# Mutating a minibinder against a Veillonella DUF1659 protein

Target, a DUF1659 domain-containing protein from Veillonella: MADATVKEVVKIQIRLDLGDKKVKSINIGNVNPELGNADFEEVGQVMANLCAYPYKDVVRVETTTMTPQA

Starting minibinder, 84 residues: GPEEVTVETVIDINGNETPIIYYGPPPEPEGPDNYFIEPDPAAIMRVLMSTSSEAEVRRKVRKNERTLDKLLRGKGSFAPVLNQ

The site combines strand edges with a helical face. Binder strand 1 pairs with target residues R60 to M66, and binder strand 3 with target S25 to G29. Binder helices 1 and 2 cover the target's hydrophobic V43, V46, M47 and L50, beside its acidic D39 and E42.

All structures and binding effects here are computed, not measured. Each trial mutates the best design so far, called the reference, and its mutations carry forward only if it replaces that reference.

## Trial 1: P32E, D33E and Y35V

Is predicted binding with P32E, D33E and Y35V better, worse or tied?

Result: Tied. Binder loop residue 33 loses its salt bridge to target K24. On strand 3, valine also loses tyrosine's contact with K24, but keeps the backbone hydrogen bonds to target S25 and N27. A combined tie can conceal opposing effects.

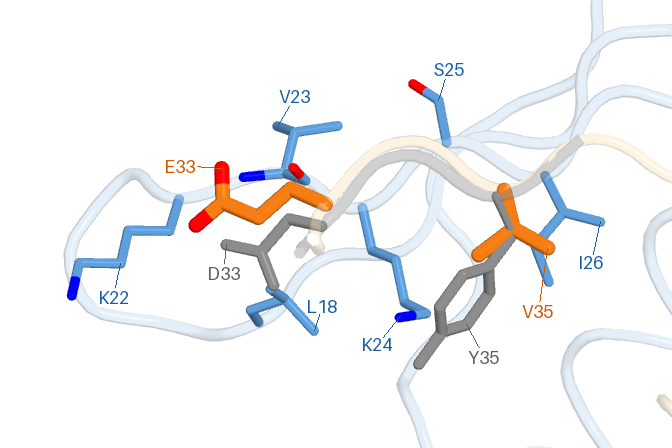
Y35V and D33E near target K24, S25 and I26, with old side chains gray, new ones orange and target residues blue. In every panel, a dashed line is a polar contact in that particular model; the text follows the consensus of the predictions, so the two can differ.

## Trial 2: V10M

Is V10M a gain, a loss or neutral for modelled binding?

Result: Neutral. On binder strand 1, valine touches target V59 and V61, while methionine keeps only V59. The longer hydrophobic chain seems to be accommodated without benefit.

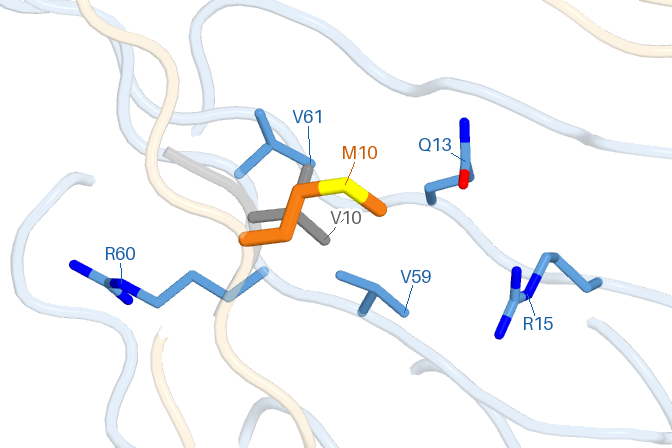
V10M beside target V59, R60 and V61.

## Trial 3: E4G, I11E and K60R

Do E4G, I11E and K60R improve predicted recognition of the target?

Result: No; it is essentially unaffected. Glycine in the binder's opening loop gives up contact with target T65. On strand 1, E11 trades packing against target R60 and E62 for a salt bridge to R60 and a hydrogen bond to N37. The arginine on binder helix 2 still engages target N49 and L50. The new polar contacts may offset the lost packing.

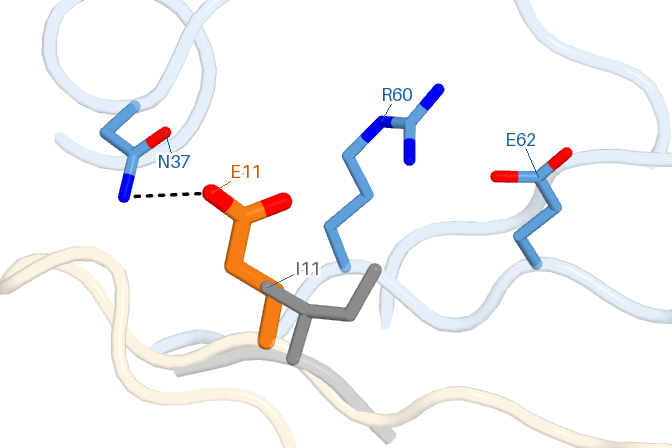
I11E with target N37, R60 and E62.

## Trial 4: I11W, D12W and T67W

I11W, D12W and T67W are expected to impair recognition. True?

Result: True, predicted recognition is impaired. On binder strand 1, W11 loses contact with target E62, although W12 reaches target R15, D57 and V59. On helix 2, W67 loses threonine's hydrogen bond to target E42. Binder D33 and I37 also shed contacts, so the bulky rings may disturb the wider fit, though none can be blamed individually.

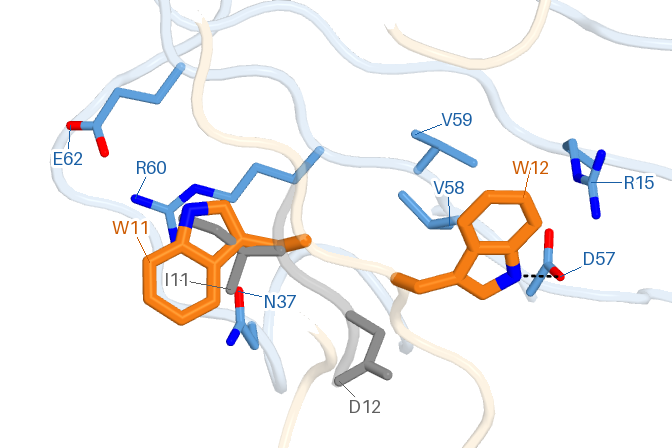
I11W and D12W near target R15, D57, V59 and R60.

## Trial 5: L68M

For computed binding, does L68M rate as better, worse or a tie?

Result: A tie. From binder helix 2, both side chains rest against target V46 and M47. Methionine is similar in size and hydrophobicity, which probably lets it stand in for leucine.

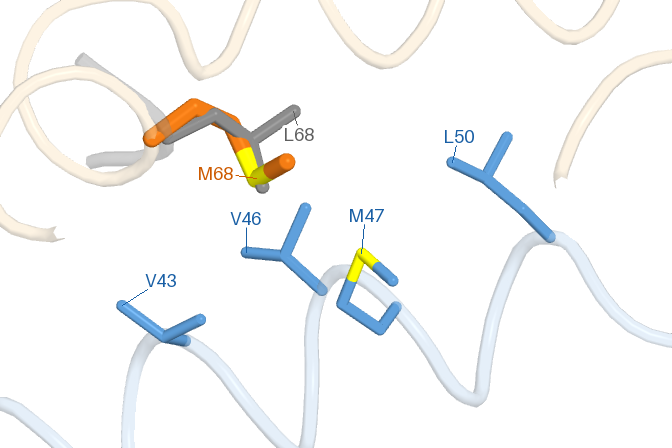
L68M facing target V43, V46, M47 and L50.

## Trial 6: I44E

Which label fits the predicted binding of I44E: gain, loss or neutral?

Result: Loss, and a large one. Isoleucine on binder helix 1 lies against target M47, whereas glutamate finds no stable partner on the target. The backbone bond between binder D33 and target S25 also disappears. A likely cause is the cost of putting a charge in a hydrophobic environment.

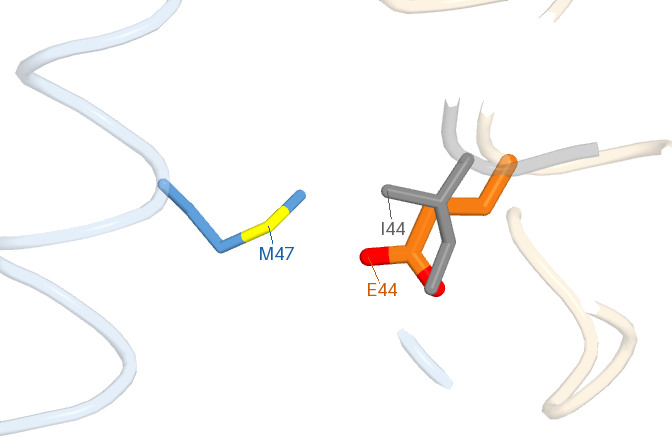
I44E next to target M47.

## Trial 7: E38D

Does E38D confer better modelled recognition?

Result: No; it stays about level. Either acid on binder strand 3 only grazes target I28, so shortening the side chain apparently sacrifices little.

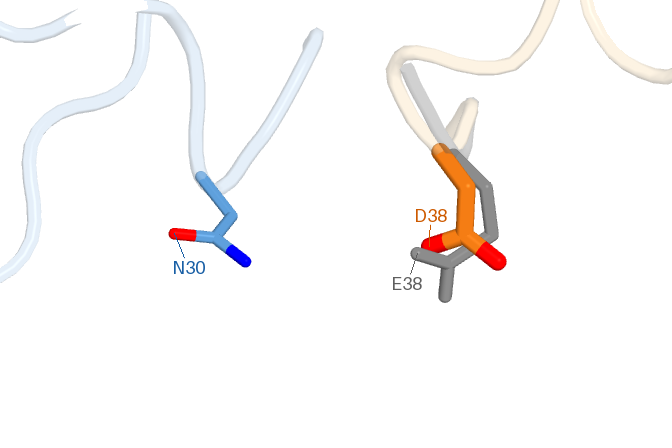
E38D near target N30.

## Trial 8: E4S

Is it true that E4S would weaken predicted recognition?

Result: Not true; it stays steady. This binder loop residue shifts its contact from target T65 to T67, suggesting that the position does not need a negative charge.

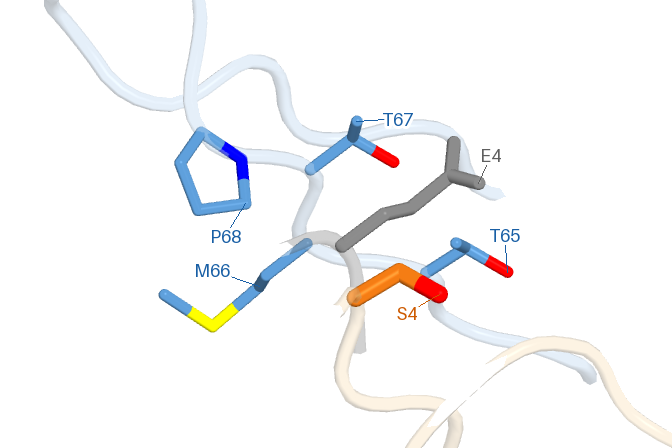
E4S alongside target T65 to P68.

## Trial 9: E4L, T9H and F36E

Do E4L, T9H and F36E leave expected binding better, worse or tied?

Result: Worse. Binder L4 still touches target T65, and H9 on strand 1 keeps its backbone pairing with target E62. On strand 3, E36 gains a hydrogen bond to target N27 but loses phenylalanine's contact with G29. These modest changes do not clearly explain the decline or single out a mutation.

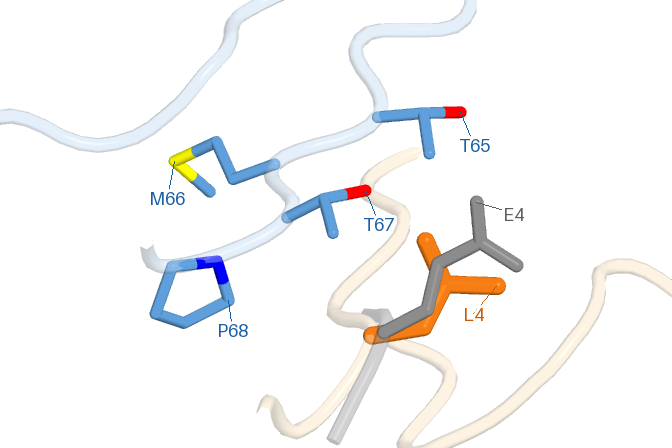
E4L alongside target T65 to P68.

## Trial 10: K60T

Is the computed effect of K60T on binding a gain, a loss or neutral?

Result: Neutral. Threonine on binder helix 2 stays against target L50 but loses the hydrogen bond to N49. Binder T51 gains one to the backbone of target L50, which may compensate.

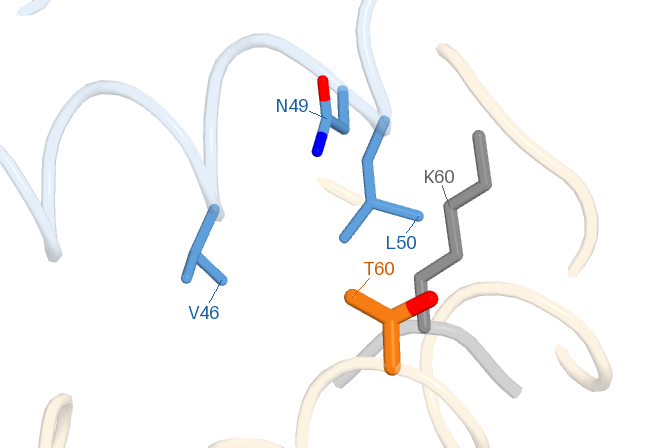
K60T with target V46, N49 and L50.

## Trial 11: D33I, V61R and R73N

Is recognition predicted to improve with D33I, V61R and R73N?

Result: No, it worsens greatly. In the reference, binder loop residues D33 and R73 respectively form a salt bridge with target K24 and brush target N32, while V61 on helix 2 meets target L50. The variant cannot be placed reliably, so its contacts are unknown. A large, charged arginine beside that leucine is a plausible but unproven cause.

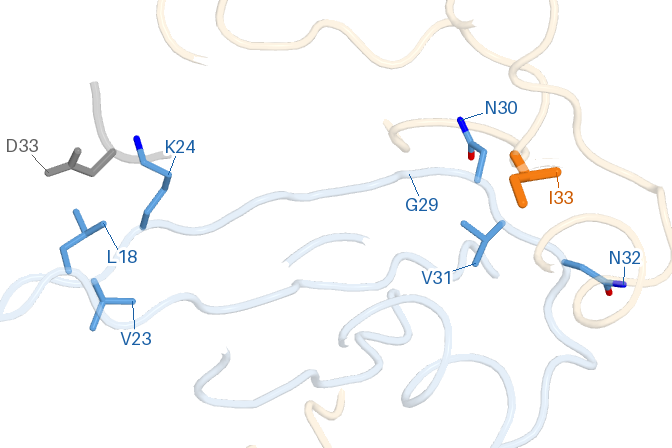
D33I, with the variant laid onto the reference's pose, and target residues including L18, V23 and K24.

## Trial 12: Y35V

Y35V alone would impair modelled recognition. True?

Result: Not true; modelled recognition improves, and this variant becomes the reference. Valine on binder strand 3 gives up target K24 but retains contact with I26 and backbone bonds to S25 and N27. Its beta-branched shape favors strands and may steady the pairing. The tie in trial 1 now suggests that P32E, D33E or both cancel this benefit.

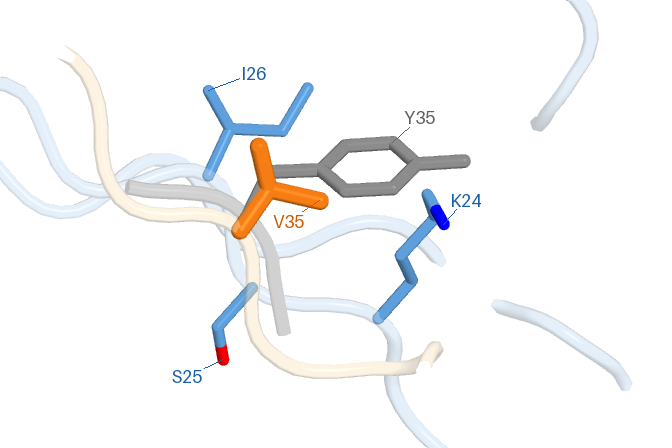
Y35V opposite target K24, S25 and I26.

## Trial 13: P39A

How does P39A compare in predicted binding: better, worse or tied?

Result: Better, so P39A joins Y35V in the reference. Just past binder strand 3, proline touches target G29 and N30 but has no backbone NH to donate. Alanine forms a backbone hydrogen bond with target G29 and contacts V31, while binder E38 gains a hydrogen bond to target N30. Extended strand pairing is the likely advantage.

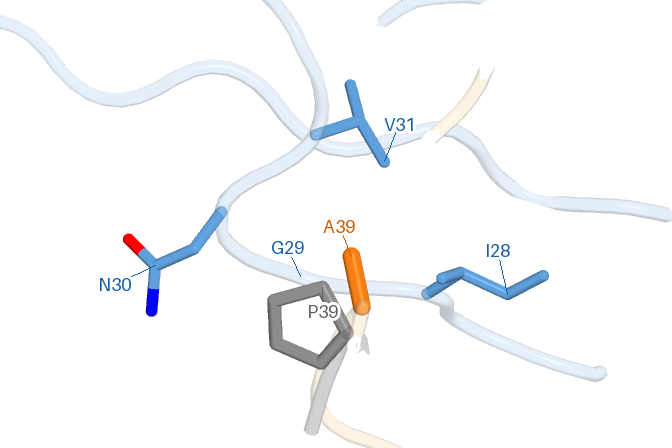
P39A beside target G29, N30 and V31.

## Trial 14: I13P, V35I and F36S

Taken together, are I13P, V35I and F36S a gain, a loss or neutral for expected binding?

Result: Neutral. Binder loop residue 13 moves from target F40 and E41 to D57 and V59. On strand 3, I35 keeps the backbone bonds and touches target K24 instead of I26, while S36 hardly reaches target N27. The preserved pairing may explain why the aromatic ring can be spared in this combination.

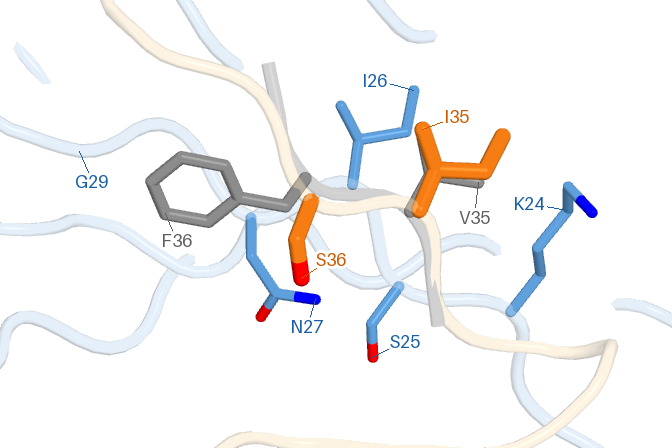
V35I and F36S along target K24 to N27.

## Trial 15: I20T, L48A and S52N

Do I20T, L48A and S52N enhance computed recognition?

Result: Yes, it improves, and all three enter the reference. Binder loop residue N52 hydrogen-bonds to the backbone of target L50 and touches C51 and A52, where serine only skims L50. On helix 1, A48 retains contact with target L50, and binder I44 and V47 now reach target I28 and I26 respectively. Position 20, on binder strand 2, has no lasting target contact either way. Asparagine's reach and a closer-fitting helix may both help, but neither effect is isolated.

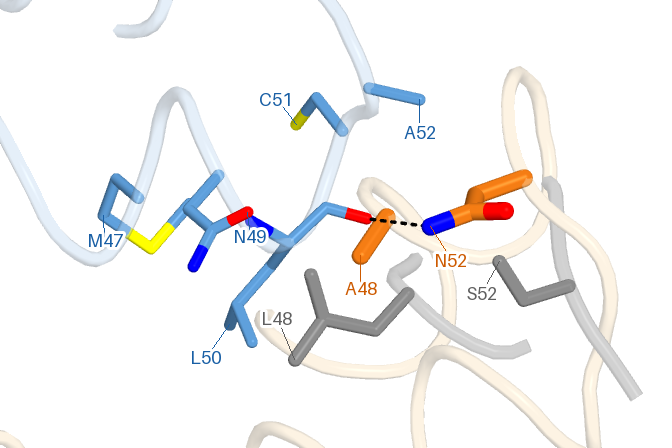
S52N and L48A around target L50, C51 and A52.

## Trial 16: L72P

Is it true that L72P would harm predicted recognition?

Result: Not true; it holds steady. Leucine in this binder loop only brushes target N32, while the proline variant makes a backbone hydrogen bond to it. Losses elsewhere, including the salt bridge from binder K70 to target E42, may balance that gain.

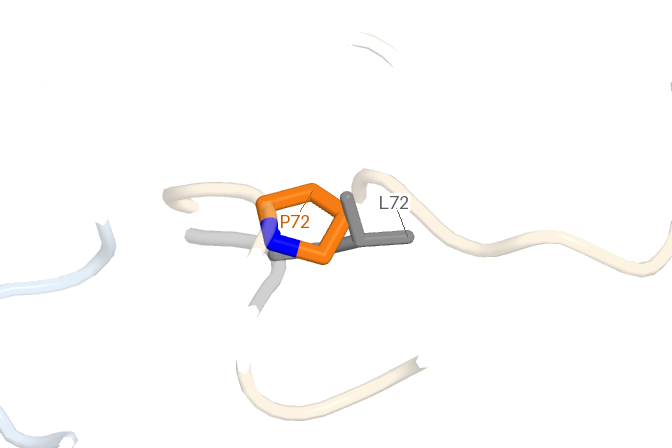
L72P, with no target residue close enough to be drawn.

## What the target wants from a binder

The best design comes from trial 15 and carries I20T, Y35V, P39A, L48A and S52N. Its predicted binding is far better than that of the starting design.

Its sequence: GPEEVTVETVIDINGNETPTIYYGPPPEPEGPDNVFIEADPAAIMRVAMSTNSEAEVRRKVRKNERTLDKLLRGKGSFAPVLNQ

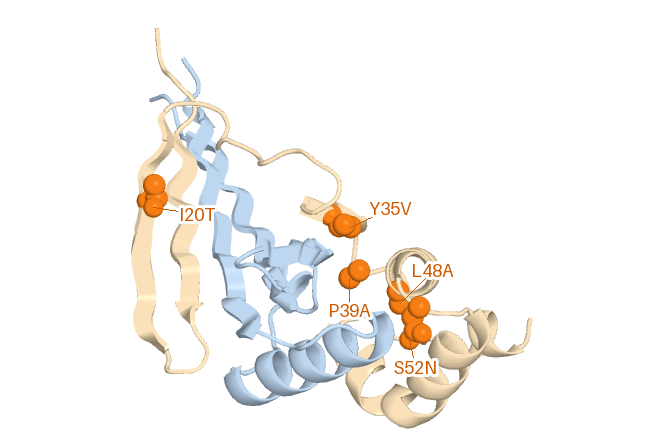
The whole final complex, with the target pale blue, the binder pale orange and side chains that differ from the start as orange spheres.

The predictions favor a binder that pairs with both target strand edges, through binder positions 5, 7, 9 and 11 on one side and 33, 35, 37 and 39 on the other. They prefer valine to tyrosine at 35, and alanine, with its available backbone NH, to proline at 39.

Against the target helix, they favor hydrophobic side chains at binder 44, 61, 68 and 71. The evidence is strongest for I44, while leucine and methionine serve equally at 68. A small alanine at 48 and an asparagine at 52 are favored in combination with T20. At the polar rim, the best design keeps binder T67 hydrogen-bonded to target E42, and binder K70 paired with target D39 and E42.

Binder positions 4, 10, 38 and 60 tolerate the single mutations tried. Above all, the predictions argue against glutamate at 44 and the combination of D33I, V61R and R73N. They also disfavor tryptophans placed together at 11, 12 and 67, and the combination of E4L, T9H and F36E.